# Mutating a nanobody against a MarR-type protein

The target is a bacterial HTH MarR-type domain-containing protein.

Target sequence: MAKRKKEIQVGVRNEKDIRREVIAAWKAAERGESPKRPVERIYFTDVATLLKTLTNRRYDLLHSLRHKGPMSARALSQLLERDYKNVHTDVKALLQIGLIETDKDGRFYVPWDRISTEIELAA

Starting nanobody, numbered sequentially along the chain: QVQLQESGGGLVQAGGSLRLSCKASGITFSGYSFTWYRQAPGKERELVALIQPGGLRDTVDSVKGRFTISRDNVQNTVYLEMNNLKPEDTAVYYCNAVDRSFSLFYWGQGTQVTVSS

Structure prediction before any mutation:
Amino acid sequence: MAKRKKEIQVGVRNEKDIRREVIAAWKAAERGESPKRPVERIYFTDVATLLKTLTNRRYDLLHSLRHKGPMSARALSQLLERDYKNVHTDVKALLQIGLIETDKDGRFYVPWDRISTEIELAA
Amino acid sequence: QVQLQESGGGLVQAGGSLRLSCKASGITFSGYSFTWYRQAPGKERELVALIQPGGLRDTVDSVKGRFTISRDNVQNTVYLEMNNLKPEDTAVYYCNAVDRSFSLFYWGQGTQVTVSS
């Protein structure tokens, strides 16, 4: 039996569109409705903030953490051959936006198999 | 298990200011969106402000420039700074936490804000 790939959408959204989406979801929940295919999502206010947050080094961290499994920031710094303080900073930033999580033992892990993103150029 | 506790409401004169707080427990705070809703007597509950984990935030037009939403991921607390309050802002204000899939909504008990003329 093939496992379903867990996905998170990361992107930039107009704040009025997000507000409209949140209100619609709330009103559906008040009617007892729930999404048939819930999609997890993280939105940033602009592309600059998204790119400042999701750097090349933080992507390497996400990739390595996903493939090697849950570990401490110390173990992760050793795996990545990077300075502990810089890795800890990256872990905190990724934890704060929800791209990594902490298990019951305090180890960090990546729950997603796929990050999908869309950056609109024509708007 | 999930708990949201609002505080900071009260009676204030028109033109005054209040700061509402919403302390959250039982969730991974930094991964949640937070909203403030309000409900005046005889009216439907309406969204006032929202804030996303990625920094996106908004306020509805009727309070734009007067209300500011913010979050402190260290204290697991969301704030609503309310300035230049008007009698029409009188309502029970509710904090709401929304998961990343917009499918689970957790509500606080509400805090009363009364603005006298």

Every structure and binding verdict here is a prediction from a modeled interface, not a measurement.

## Across the three CDR loops

Is Ser30→Asp + Leu50→Arg + Leu56→Lys a better binder than the starting design, our first template? No, it is predicted to be far poorer, with no reliable docking. In the template, CDR1's Ser30 hydrogen-bonds to the backbone of target Leu95, and both CDR2 leucines rest on target Ile18. Charges may suit that greasy spot badly, especially beside the target's Arg19.

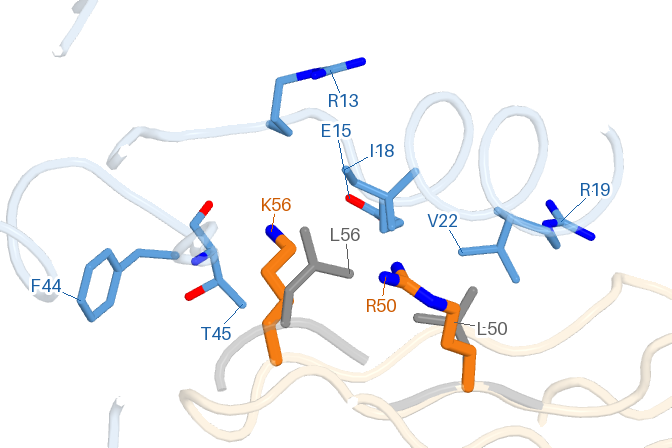
Leu56→Lys and Leu50→Arg, overlaid on the earlier pose near target Ile18 and Arg19, with old side chains gray, new ones orange and target residues blue. Only one of the repeated predictions is pictured each time, with dashes for its possible hydrogen bonds; a bond that most other predictions lack is treated as absent in the text.

Would Ser101→Lys + Phe102→Lys hurt how the binder sticks? Yes, it is predicted to hurt badly, leaving the pose uncertain. In CDR3, Ser101 touches the target's Pro38 and Glu40, while Phe102 lies against its Glu21, Val22 and Arg41. Despite the nearby acids, lysines may be poor substitutes for a compact residue and a flat ring.

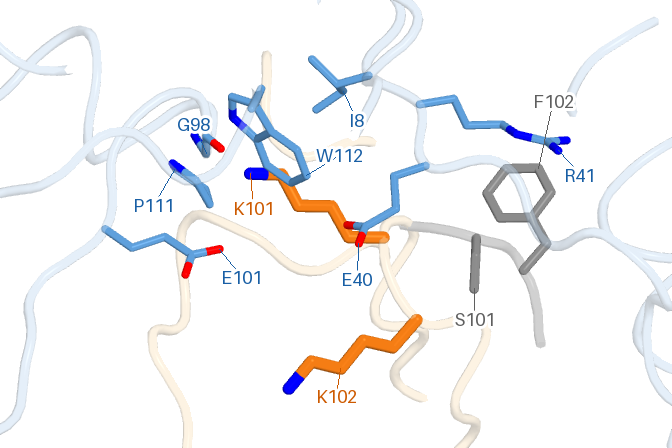
Ser101→Lys and Phe102→Lys, overlaid on the earlier pose, with target Glu40, Arg41 and Trp112.

If we swap in Ser30→Asp + Leu56→Phe + Phe102→Tyr, does the binder hold on differently? Yes, its predicted hold is much weaker, and no clear pose emerges. Leu56 normally fits among target Arg13, Glu15, Ile18 and Thr45, where a ring might be too bulky, but either other mutation could be responsible.

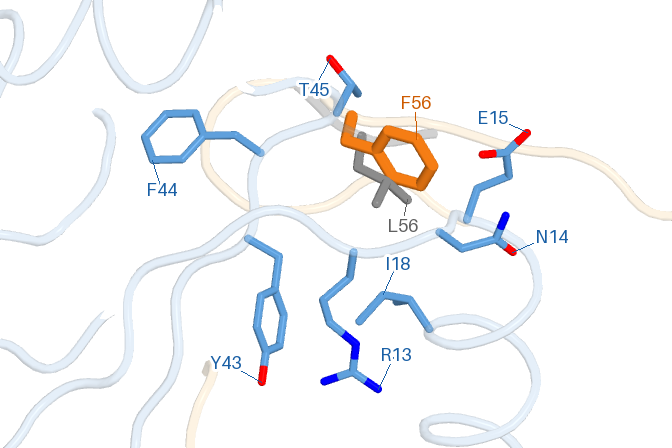
Leu56→Phe, overlaid on the earlier pose among target Arg13, Glu15, Ile18 and Thr45.

Does Pro53→Leu + Arg100→Tyr hurt binding? Yes, severely in the model, which cannot place the binder with confidence. CDR2's Pro53 sits on target Ile97. CDR3's Arg100 forms salt bridges with the target's Glu40 and Glu101, which neutral tyrosine cannot replace, so that is a plausible cause.

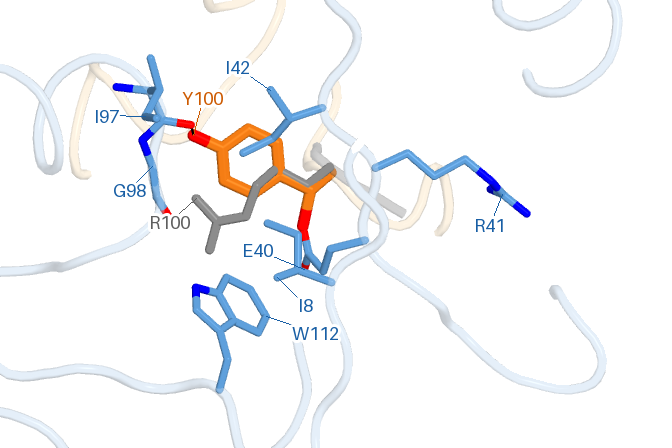
Arg100→Tyr beside target Glu40, Arg41, Ile42 and Trp112.

Is Thr35→Arg + Ser101→Val stronger or weaker than the template? It is predicted to be much weaker, without a dependable pose. CDR1's Thr35 only grazes target Val22, so a long arginine may lack room. Branched valine could also crowd target Pro38 and Glu40.

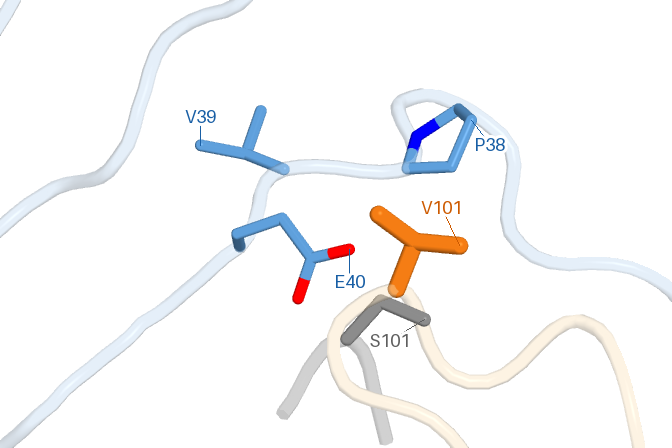
Ser101→Val next to target Pro38, Val39 and Glu40.

## Around the target's Ile18, Val22 and Ile97

Is Pro53→Asn + Val98→Leu a better binder than the template? Yes, it is predicted to be better, and it becomes the new template. Asn53 trades proline's packing on target Ile97 for a hydrogen bond to that residue's backbone. In CDR3, Val98 had no lasting contact, whereas the longer leucine reaches target Val22. The binder's Phe102 also picks up target Ile18 and Ala25. Either mutation, or both, could account for the gain.

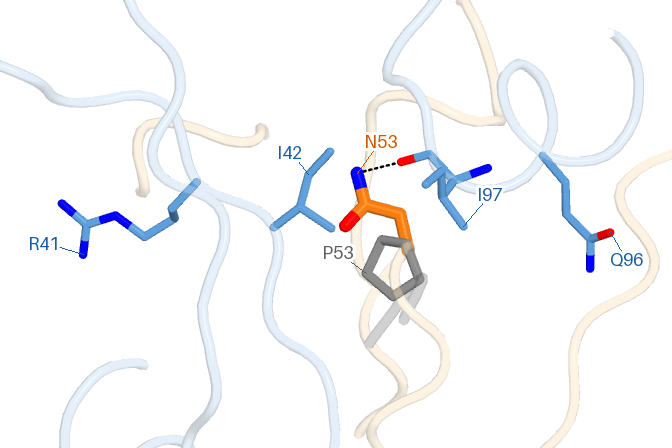
Pro53→Asn near target Gln96 and Ile97.

Would Leu50→Val + Asp58→Gln + Ser101→Asn hurt how the binder sticks? Yes, a large loss is predicted, and the docking becomes unreliable. Valine may fall short of target Ile18 and Arg19, which Leu50 covers. Glutamine gives up the salt bridge from CDR2's Asp58 to that arginine, and asparagine adds bulk by target Pro38. Their effects cannot be separated.

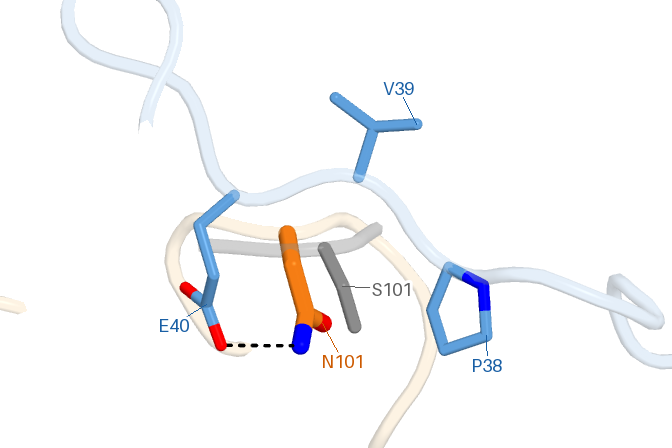
Ser101→Asn next to target Pro38, Val39 and Glu40.

If we swap in Leu56→Asn alone, does the hold change? Yes, it is predicted to weaken. Asparagine makes new hydrogen bonds to target Tyr43 and Thr45 but loses leucine's contacts with Arg13, Glu15 and Ile18. The binder's Phe102 also leaves target Ile18. Nonpolar coverage seems to be worth more here than added hydrogen bonds.

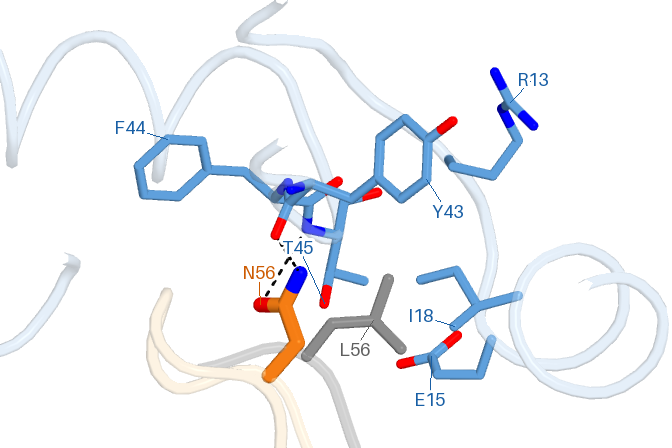
Leu56→Asn among target Ile18, Tyr43, Phe44 and Thr45.

## CDR3 and the target's Trp26 and Glu40

Does Phe105→Asp hurt binding? Yes, the predicted loss is large. This CDR3 ring lies on Ala25, Trp26 and Ala29 of a target helix, while aspartate keeps no stable contact. A short, charged side chain probably leaves that hydrophobic face uncovered.

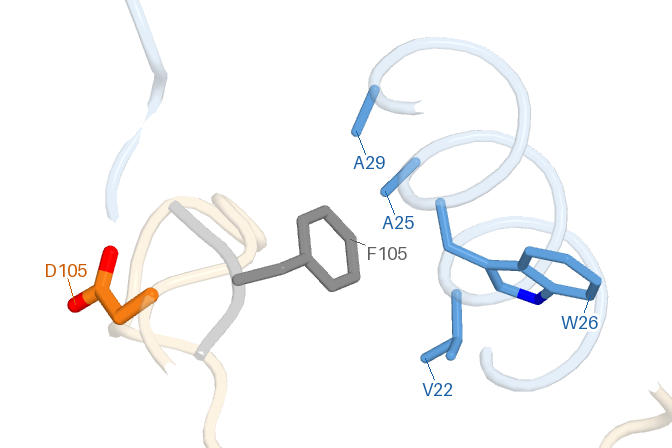
Phe105→Asp facing target Ala25, Trp26 and Ala29.

Is Arg100→Phe stronger or weaker than the template? Weaker, the model predicts. The backbone hydrogen bond to target Arg41 survives, and the ring packs more widely, reaching target Ile8 and Ile42. But the salt bridges to the target's Glu40 and Glu101 vanish, and the extra packing apparently cannot compensate.

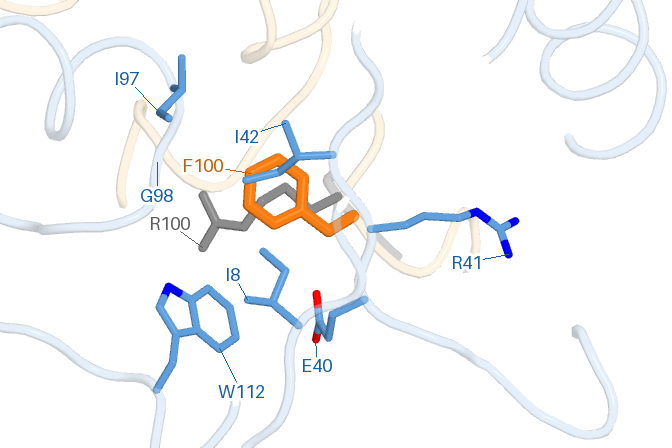
Arg100→Phe among target Ile8, Glu40, Ile42 and Trp112.

Is Asp58→Ile + Phe102→Gly + Ser103→Thr a better binder than the template? No, it is predicted to be far poorer, with no settled pose. Glycine removes a ring that touches target Ile18, Glu21, Val22, Ala25 and Arg41, which is a likely cost. However, Asp58's salt bridge goes too, and threonine may alter Ser103's fit against target Pro35.

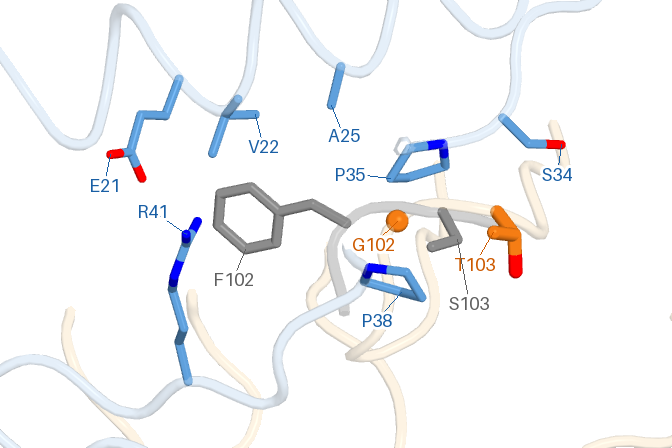
Phe102→Gly and Ser103→Thr near target Val22, Pro35 and Arg41.

Would Ser30→Leu + Arg100→Val hurt how the binder sticks? Yes, it is expected to hurt greatly, and the binder's placement is unclear. Leucine lacks Ser30's hydroxyl, the likely donor to target Leu95's backbone. Valine has neither the charge nor the reach to pair with the target's glutamates.

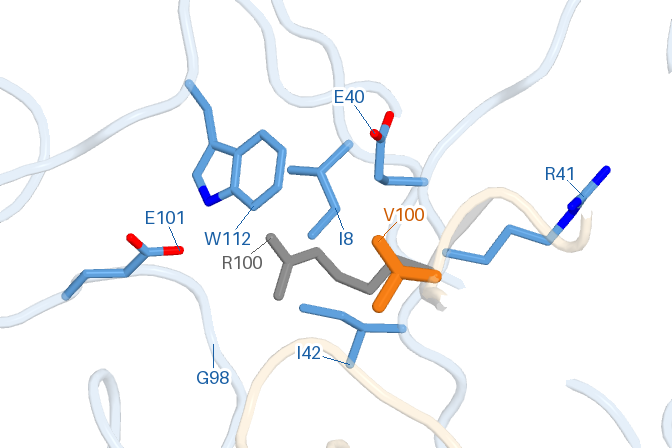
Arg100→Val beside target Glu40, Glu101 and Trp112.

If we swap in Gly55→Leu + Leu56→Pro + Arg100→Glu, does the binder hold on differently? Yes, its predicted hold drops sharply, and no convincing pose remains. Glu100 would face two target acids and probably be repelled. The other mutations could also distort CDR2, where Gly55 just brushes target Tyr43 and Thr45.

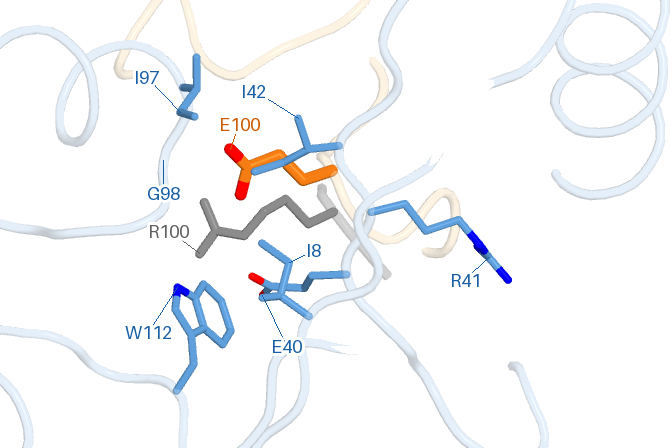
Arg100→Glu beside target Glu40, Arg41 and Trp112.

## CDR1, CDR2 and the neighboring contacts

Does Gly31→Arg + Gly54→Pro + Asp58→Ile hurt binding? No, it is predicted to help, and all three mutations join the template. CDR1's position 31, previously without a regular partner, now forms a salt bridge with the target's Glu101. Pro54 rests on target Gln96. Ile58 gives up the salt bridge to target Arg19 but packs against it, Glu15 and Ile18.

Elsewhere, the binder's Tyr37 and Gln52 gain hydrogen bonds to target Trp26 and the Arg41 backbone respectively, while Ser30 loses its own. No single mutation can claim the gain, but Asp58's salt bridge appears dispensable in this setting.

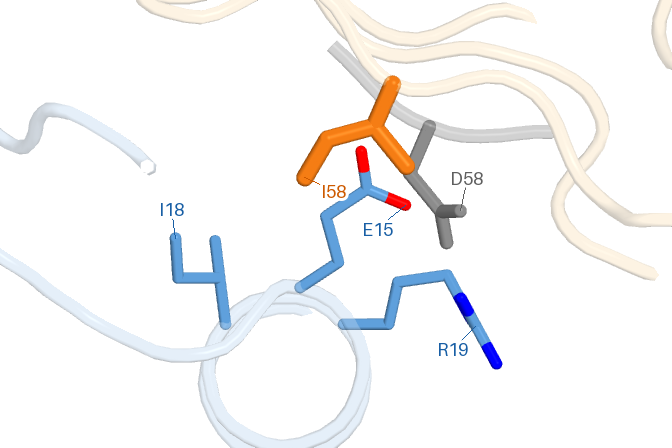
Asp58→Ile against target Glu15, Ile18 and Arg19.

Is Leu56→Asn + Phe105→Asp stronger or weaker than this template? Much weaker, by prediction. Asn56 hydrogen-bonds to the backbone of target Tyr43 but leaves Ile18, and Asp105 lets go of target Trp26 and Ala29. The binder's Arg45 and Leu104 move onto that tryptophan, seemingly without making up the loss. This agrees with each mutation's earlier result alone.

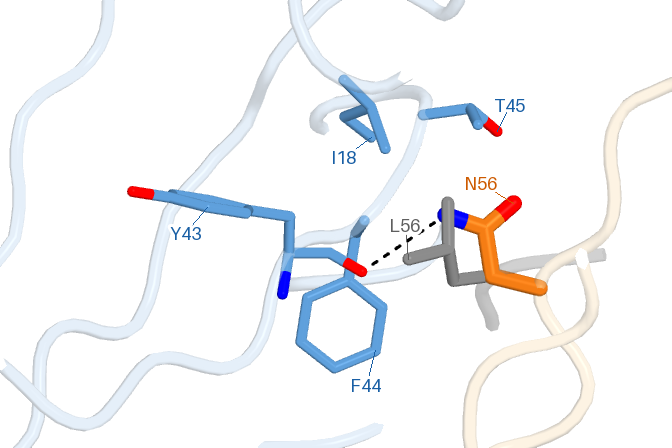
Leu56→Asn near target Ile18, Tyr43 and Thr45.

Is Ser33→Ile a better binder than the template? Yes, it is predicted to be better, and it is kept. Neither side chain at this CDR1 position touches the target consistently, so direct contacts do not explain the gain. Isoleucine may reposition its neighbors: the binder's Tyr37, Leu50 and Leu98 gain contacts with target Ile23, Ile18 and Ala25 respectively, while Phe102 loses Val22.

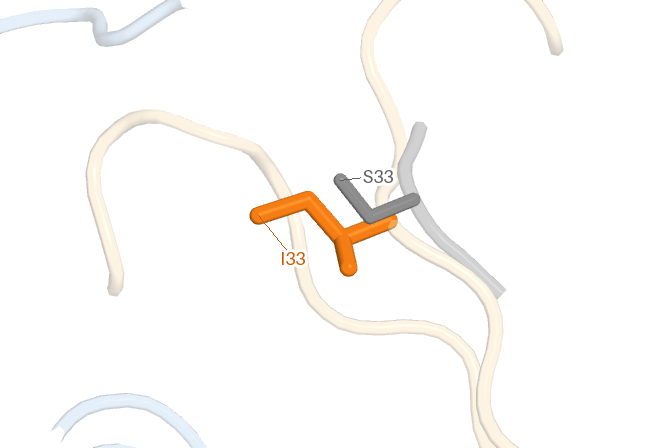
Ser33→Ile, with no target residue close enough to be drawn.

## The whole interface

The best design carries Gly31→Arg + Ser33→Ile + Pro53→Asn + Gly54→Pro + Asp58→Ile + Val98→Leu. It is predicted to bind far better than the start, with a confidently modeled interface.

Its sequence: QVQLQESGGGLVQAGGSLRLSCKASGITFSRYIFTWYRQAPGKERELVALIQNPGLRITVDSVKGRFTISRDNVQNTVYLEMNNLKPEDTAVYYCNALDRSFSLFYWGQGTQVTVSS

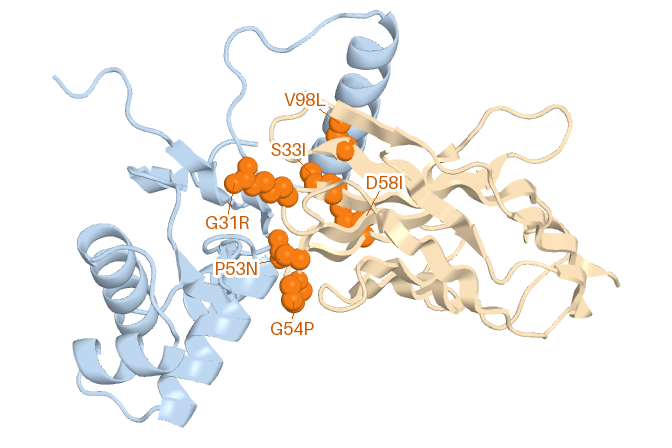
The final complex, with the target pale blue, the binder pale orange and side chains that differ from the start as orange spheres.

The predictions favor broad nonpolar coverage of the target's helix from Ile18 to Ala29. The binder supplies this with aliphatic side chains at 47, 50, 56, 58 and 98, and aromatic rings at 37, 102, 105 and 107. Single mutations support Leu56 and Phe105 most directly.

They also favor positive charge facing the target's Glu40 and Glu101, chiefly from Arg100, joined by Arg31 in the best design. Polar Gln52 and Asn53 finish with hydrogen bonds to the backbone of the target's Arg41–Tyr43 strand. Away from the contacts, isoleucine is preferred to serine at binder position 33.

The models argue against removing Arg100's charge, or putting short polar or charged residues at binder positions 56 and 105, even when that adds hydrogen bonds. Replacing the binder's Ser30, Leu50, Ser101 or Phe102 also looks risky, though those were only ever changed alongside other positions.